Student: A phenylalanine on one helix marks this site on a bacterial HigA family antitoxin, and the binder is an antibody Fv.

The target is: MSNSLIIKTITEDTTMMHSYPHPGEILKETVFTPLHLSVTDAAERLSMSRVALSRVLNGKAGISPDLALRLEKAGVSTARFWINLQANYDLWLARQHEQPSVRPLQATAA

The starting binder is: VH: QVQLVQSGAEVKKPGASVKVSCKAFGYDFLGYGIHWVRQAPGQGLEWVGWIIPEFPYTNYAQKFQGRVTMTRDTSISTAYMELSRLRSDDTAVYYCARDDMGPIKLDIWGQGTMVTVSS VL: DIQMTQSPSSVSASVGDRVTIACRASESIVSFLNWYQQRPGKAPQLLIYAASTLQSGVPSRFSGSGSGTDFTLTINSLQPEDFATYYCQQSRGYRWTFGGGTKLEIK

Structure prediction before any mutation:
């Protein structure tokens, strides 16, 4: 159905309110807030440390493939959704950097 | 074929509400975002907001906060935009457009829905 | 919100001409800039995304360039179907914004 991703915020200096929401923000707003989940209780249910989960929810870490699978097992969308969401976010971040000069890996036919 | 088909034109009085529909065909509706963009007669394009249908998740332009609500019915692959407390300057064509969930582009657009607000 | 300024607001040109349309952002949008074409009475269509990447099915006579605040759409060898209004749009900021449009008319 959808993909998920691993993320790394590119700049803390870009205090944008986000044109593209961080996957952790989406997770927080769509799952944690409506279900009134505490981070401590949810981390236990997801078999991860509270610190690791908190970093995801605060946009300091991406949704890993392992977390995506655990969210699916916990009944929260599909792992593919979360993986795709994260991959799209990571690509969005990478586009904020200028890339160095790159030459084609395929030669033009002579 | 991938397409977005919108509901028909509406004529409303000031103070009323309007709800425009946008039905998706030919792709996995839950895998993509839906944006709403409007265009007043003879004017440019204006972003209204967007929805991620899965949950949903919504984000609205500041100008429309408190007056717009975006929803969807996943069983019929349809997104909705409702605008309340209509004013004459809300007269516009309202478009829905698809986002591949890396919201940097709008690749597929609906045909538009004319909403006319007149007293 | 990030303001997008397009210039010129209109331009007249002949088939076969090269036309350049400018778009300026009020603050850096890196390369989060899209170009759309809108023919009269039709919905907009995506031409270019990420400043310079052509959307699938768009003719190679269209090209985009720029980064940061200054961007350009170039149409080489205009065809009759290219007479339309062109919009730039930024997708970097919290709220998306469009430029005012550039109407390309046949001379």
């Amino acid at each position: 159905m959808s993909n998920s991703l691993i993320i790394k915020t590119i700049t803390e200096d870009t205090t944008m309110m986000h044109s593209y929401p961080h996957p952790g923000e989406i997770l927080k707003e769509t799952v944690f807030t409506p279900l009134h989940l505490s981070v401590t209780d949810a981390a236990e249910r997801l078999s991860m440390s509270r610190v690791a989960l908190s970093r995801v929810l605060n946009g300091k870490a991406g949704i890993s493939p392992d977390l995506a699978l655990r969210l699916e097992k916990a009944g929260v969308s599909t792992a593919r959704f979360w993986i795709n969401l994260q991959a799209n976010y990571d690509l969005w971040l990478a586009r904020q950097h200028e890339q160095p000069s790159v030459r084609p890996l395929q030669a033009t036919a002579a | 074929q991938v397409q977005l088909v919108q509901s028909g034109a509406e004529v409303k009085k000031p103070g009323a509400s309007v709800k425009v529909s946008c039905k998706a065909f030919g792709y996995d509706f839950l895998g993509y975002g839906i944006h709403w963009v409007r265009q007043a007669p003879g004017q440019g394009l204006e972003w209204v907001g967007w929805i991620i249908p899965e949950f949903p998740y919504t984000n609205y332009a500041q100008k429309f906060q408190g007056r717009v609500t975006m929803t969807r019915d996943t069983s019929i692959s349809t997104a909705y935009m409702e605008l309340s407390r209509l004013r004459s300057d809300d007269t516009a064509v309202y478009y829905c457009a698809r986002d591949d969930m890396g919201p940097i582009k709008l690749d597929i657009w609906g045909q538009g829905t004319m909403v006319t607000v007149s007293s | 919100d990030i303001q997008m300024t397009q210039s010129p607001s209109s331009v007249s040109a002949s088939v076969g001409d090269r036309v350049t349309i400018a778009c300026r952002a009020s603050e850096s949008i890196v390369s989060f800039l899209n170009w759309y074409q809108q023919r009269p009475g039709k919905a907009p269509q995506l031409l270019i995304y990420a400043a310079s990447t052509l959307q699938s099915g768009v003719p190679s006579r269209f090209s985009g360039s720029g980064s940061g605040t200054d961007f350009t759409l170039t149409i080489n060898s205009l065809q009759p179907e290219d007479f339309a209004t062109y919009y730039c749009q930024q997708s970097r900021g919290y709220r998306w914004t469009f430029g005012g449009g550039t109407k390309l008319e046949i001379k």

How do we compare mutants?

Tutor: Each is set against the reference, the best design so far. Every structure and binding effect here is computed, not measured. Binder residues carry HC or LC for heavy or light chain; the rest, like that phenylalanine, Phe81, are the target's. Numbering is sequential along each chain.

Student: Is HC F55V an upgrade over the starting design?

Tutor: Yes, it's a predicted upgrade, and it becomes the reference. In CDR-H2, valine touches Thr30, Phe81 and Trp82, as the phenylalanine does. HC Tyr57 now reaches Ile26, and LC Glu27 hydrogen-bonds to His18. The smaller hydrophobic side chain may let its neighbours settle closer.

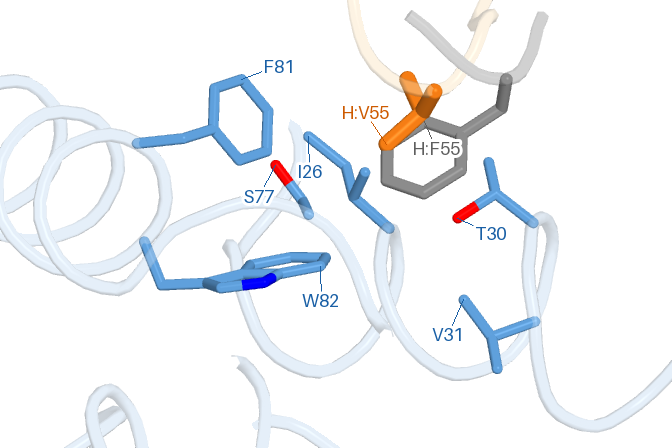
HC F55V near Thr30, Phe81 and Trp82, with the old side chain gray, the new one orange and target residues blue. These views use one predicted model apiece and draw its polar contacts as dashes; the text follows the consensus of the predictions, so the two can differ.

Student: If HC I104H were the only difference from the reference, would binding stay the same?

Tutor: No, it is expected to decrease, so we keep isoleucine. That CDR-H3 residue has no consistent contact in the reference, whereas histidine rests against Tyr20, and the LC Glu27 bond to His18 disappears. A more polar side chain may suit this spot less, but the contacts don't settle it.

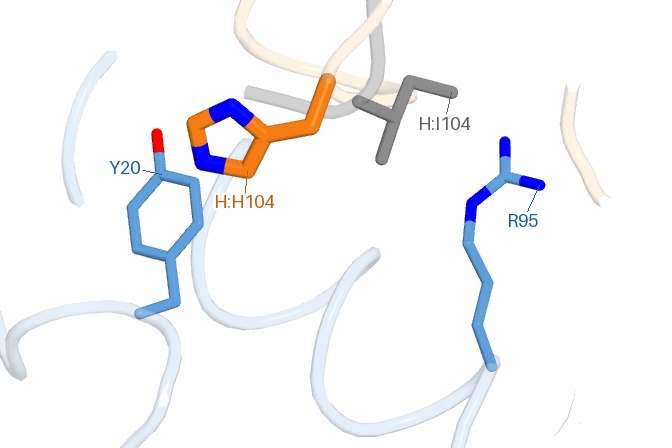
HC I104H with Tyr20 and Arg95.

Student: How does HC M101H affect recognition of the target?

Tutor: Predicted recognition suffers badly. The CDR-H3 methionine makes a backbone hydrogen bond to Asn88, while the mutant cannot be placed reliably on the target. Perhaps a rigid, polar ring fits poorly where a flexible chain sits.

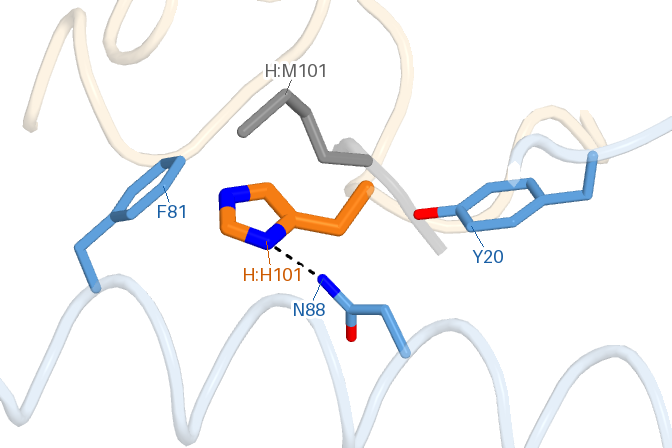
HC M101H with Tyr20, Phe81 and Asn88.

Student: Does LC Y94F lose or gain affinity?

Tutor: Neither, by the prediction, so the reference stands. The CDR-L3 tyrosine lies against Met16 and Met17, with a backbone-to-backbone hydrogen bond to the latter. Phenylalanine touches His18 instead, and LC Glu27 loses its bond there. The hydroxyl appears dispensable.

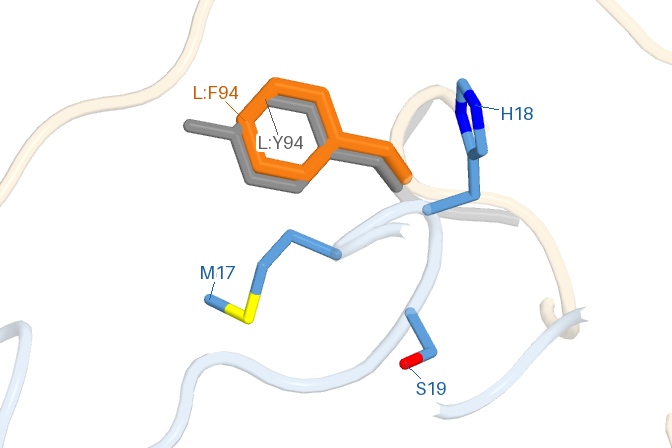
LC Y94F with Met17, His18 and Ser19, the old binder overlaid on the new pose.

Student: Is HC Y57E an upgrade?

Tutor: No, it's a large predicted downgrade. This CDR-H2 tyrosine covers Pro21, Ile26 and Thr30, and with glutamate no dependable complex emerges. That mostly nonpolar patch probably suits a broad ring better than a charge that needs water.

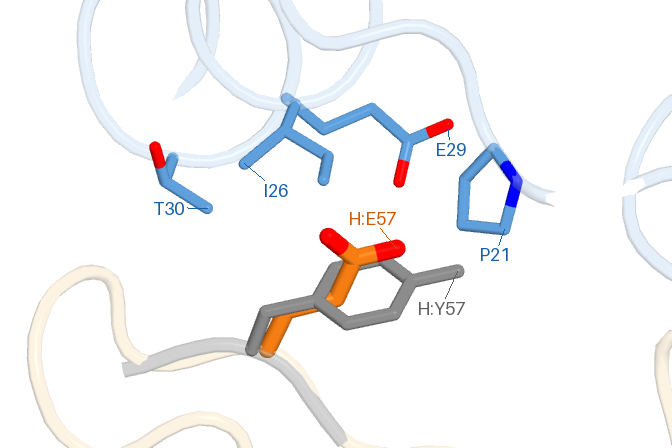
HC Y57E overlaid on the reference pose, with Pro21, Ile26, Glu29 and Thr30.

Student: With LC R92S alone, would binding remain the same?

Tutor: No, computed binding drops sharply. The CDR-L3 arginine hydrogen-bonds to Gln96, and the serine mutant's position on the target is uncertain. Serine can form hydrogen bonds too, but is probably too short to span this gap.

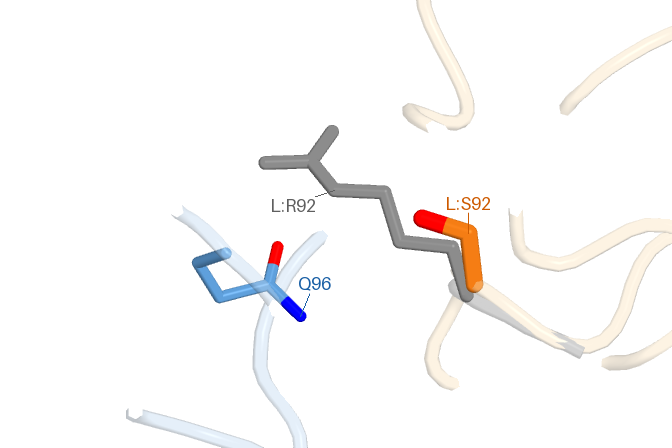
LC R92S with Gln96.

Student: What does HC P103L do to recognition?

Tutor: Modelled recognition improves, and this mutant becomes the reference. The CDR-H3 proline has no lasting contact, but leucine leans on Tyr20. LC Arg92 gains a backbone hydrogen bond to Ser19 and LC Tyr94 touches His18, while the bonds from HC Met101 to Asn88 and LC Glu27 to His18 go. Both the hydrophobic contact and a freer backbone could help.

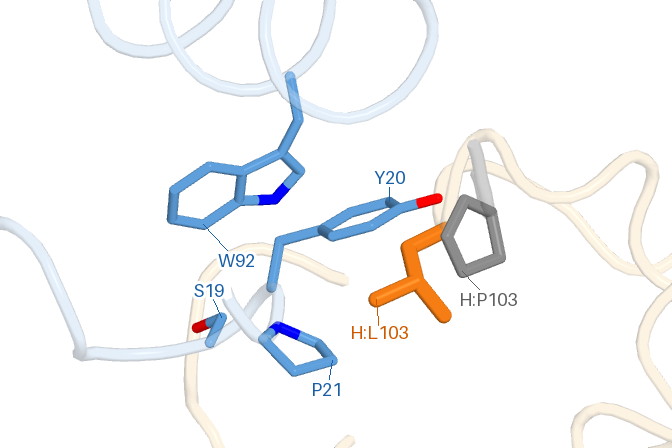
HC P103L with Ser19, Tyr20, Pro21 and Trp92.

Student: Does HC P56A/Y57N gain or lose affinity?

Tutor: It loses a great deal of predicted affinity. In CDR-H2, alanine gives up proline's faint contact with Thr30. Asparagine only grazes Ile26 and Glu29, where tyrosine covers Pro21, Ile26 and Thr30, although HC Trp50 now meets Pro21. Losing the ring is a likely cause, given HC Y57E, but the two mutations aren't separated.

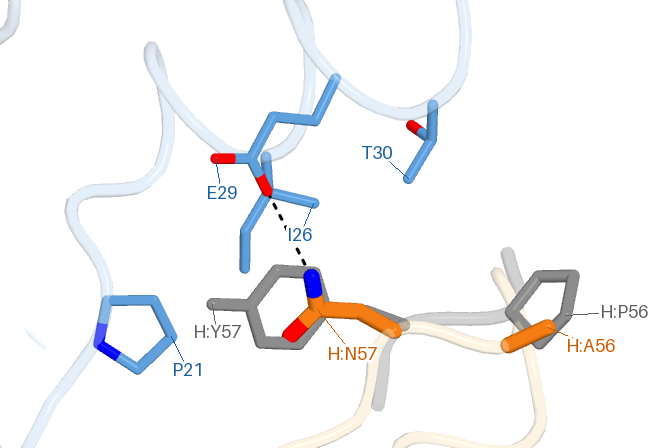
HC P56A/Y57N with Pro21, Ile26, Glu29 and Thr30.

Student: Is HC E54Y/LC S31T an upgrade over the reference?

Tutor: No, it's a steep computed downgrade, with no trustworthy bound arrangement. In the reference, the CDR-H2 glutamate hydrogen-bonds to Ser77 and lies against Phe81, while the CDR-L1 serine has no regular target partner. That makes the HC mutation the likelier culprit, without proving it.

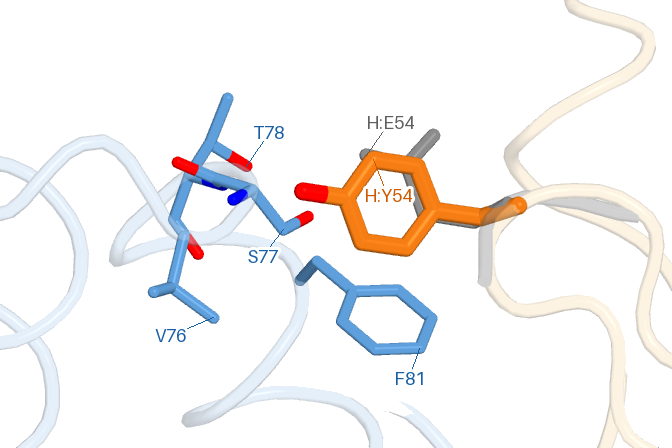
HC E54Y overlaid on the reference pose, with Ser77, Thr78 and Phe81.

Student: If only HC Y57K/L103I differed, would binding be unchanged?

Tutor: No, it is predicted to fall a long way, and the mutant finds no convincing placement. It replaces both the ring over Pro21, Ile26 and Thr30 and the leucine against Tyr20. Lysine may suit that patch as poorly as glutamate does, though isoleucine's branching near the backbone could also disturb CDR-H3.

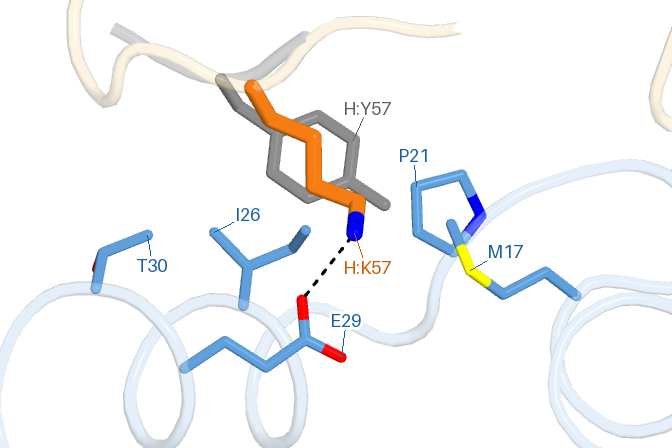
HC Y57K with Pro21, Ile26, Glu29 and Thr30.

Student: How does recognition respond to HC V55E/M101H?

Tutor: It suffers severely in the prediction. The valine contacts Thr30 and Phe81, and the methionine now has a backbone hydrogen bond to Tyr20; the mutant yields no reliable structure to compare. HC M101H is very damaging alone in an earlier reference, so we can't tell what the glutamate adds.

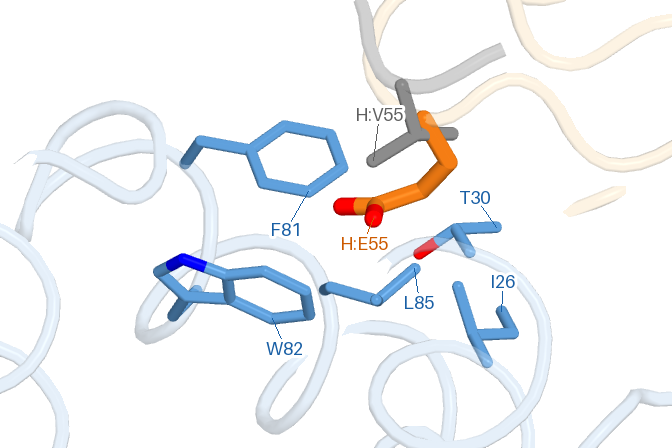
HC V55E overlaid on the reference pose, with Thr30, Phe81 and Trp82.

Student: Does HC F29D lose or gain affinity?

Tutor: Neither gain nor loss is predicted, and the reference stays. Neither side chain holds a target contact at this CDR-H1 position, which may be why such a drastic chemical change is tolerated.

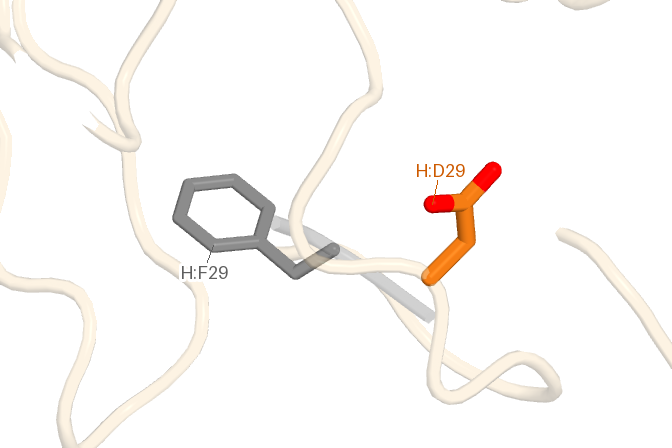
HC F29D, the old binder overlaid on the new pose, with no target residue near enough to draw.

Student: Would HC I52K be an upgrade?

Tutor: No, a major downgrade is expected. The CDR-H2 isoleucine presses against Phe81, and with lysine the binding geometry is unresolved. Burying a charge in place of that hydrophobic contact is probably costly.

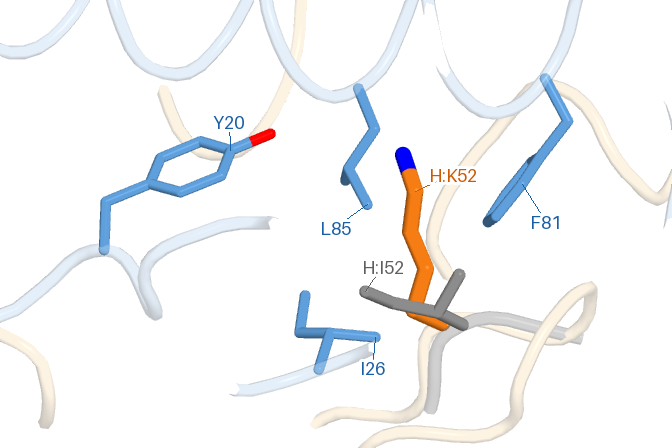
HC I52K overlaid on the reference pose, with Tyr20, Ile26, Phe81 and Leu85.

Student: Would binding hold steady with just HC E54I?

Tutor: No, modelled binding decreases greatly. Isoleucine still touches Phe81 but loses glutamate's hydrogen bond to Ser77, and the binder shifts. HC Val55 leaves Phe81 and HC Tyr57 leaves Pro21 and Ile26, though HC Met101 regains its backbone bond to Asn88. The Ser77 bond may hold CDR-H2 in register.

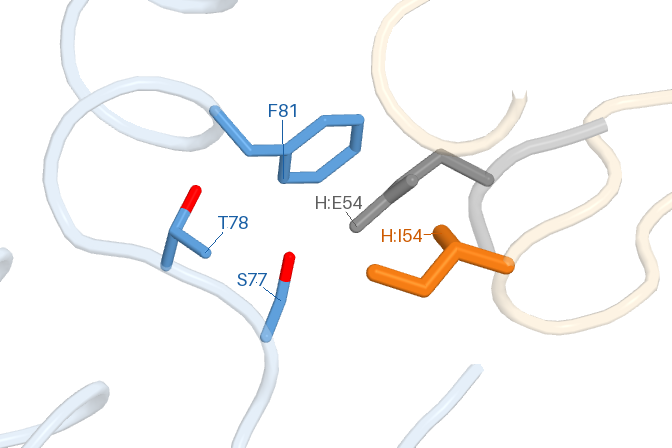
HC E54I with Ser77, Thr78 and Phe81.

Student: What is the effect of HC G102E/LC W96F on recognition?

Tutor: Predicted recognition improves greatly, making this the reference. The CDR-H3 glycine only brushes Tyr20, Asn88 and Trp92, whereas glutamate lies against Leu91 and makes a backbone hydrogen bond to Arg95. At LC position 96, in CDR-L3, neither ring has a stable target contact.

Elsewhere, HC Trp50 meets Pro21, HC Ile104 moves from Arg95 to Tyr20 as HC Leu103 leaves it, and LC Arg92 switches its backbone bond from Ser19 to Trp92. Glutamate's reach may explain the gain, but the smaller LC ring could also reshape the loops, so neither gets sole credit.

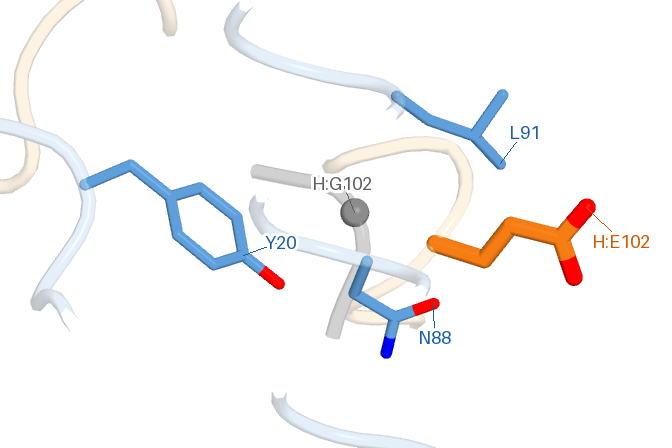
HC G102E with Tyr20, Asn88 and Leu91.

Student: Which design is best overall?

Tutor: The one carrying HC F55V/G102E/P103L and LC W96F, which is predicted to bind far better than the start, with a confidently modelled interface.

Its sequence is: VH: QVQLVQSGAEVKKPGASVKVSCKAFGYDFLGYGIHWVRQAPGQGLEWVGWIIPEVPYTNYAQKFQGRVTMTRDTSISTAYMELSRLRSDDTAVYYCARDDMELIKLDIWGQGTMVTVSS VL: DIQMTQSPSSVSASVGDRVTIACRASESIVSFLNWYQQRPGKAPQLLIYAASTLQSGVPSRFSGSGSGTDFTLTINSLQPEDFATYYCQQSRGYRFTFGGGTKLEIK

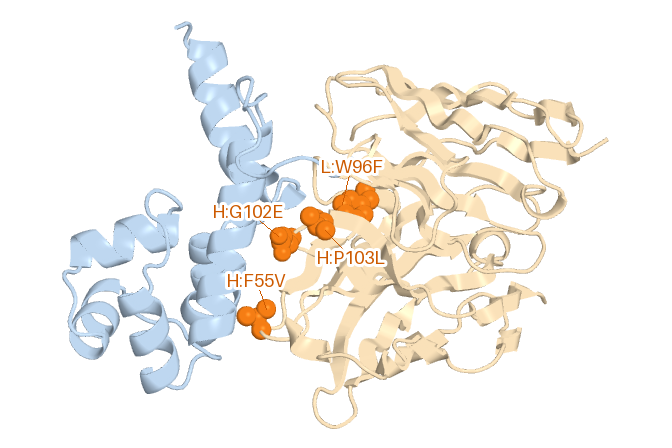
The whole complex, target pale blue and binder pale orange, with side chains that differ from the start as orange spheres.

Student: So what does this target want from a binder?

Tutor: The predictions favor a largely hydrophobic CDR-H2: HC Ile52 and a compact HC Val55 against Phe81, and an aromatic HC Tyr57 across Pro21, Ile26 and Thr30, with HC Glu54 as a polar anchor to Ser77. In CDR-H3 they favor flexible HC Met101 and aliphatic HC Ile104 by Tyr20, leucine over proline at HC 103, and HC Glu102 reaching Leu91 and Arg95, assessed only alongside LC Phe96. Gln96 suits the long hydrogen-bonding LC Arg92, while LC Val30 and LC Phe32, never varied, cover the same helix.

They disfavor charge at HC 57, lysine at HC 52, giving up the Ser77 bond, histidine at HC 101 or HC 104, and shortening LC Arg92 to serine.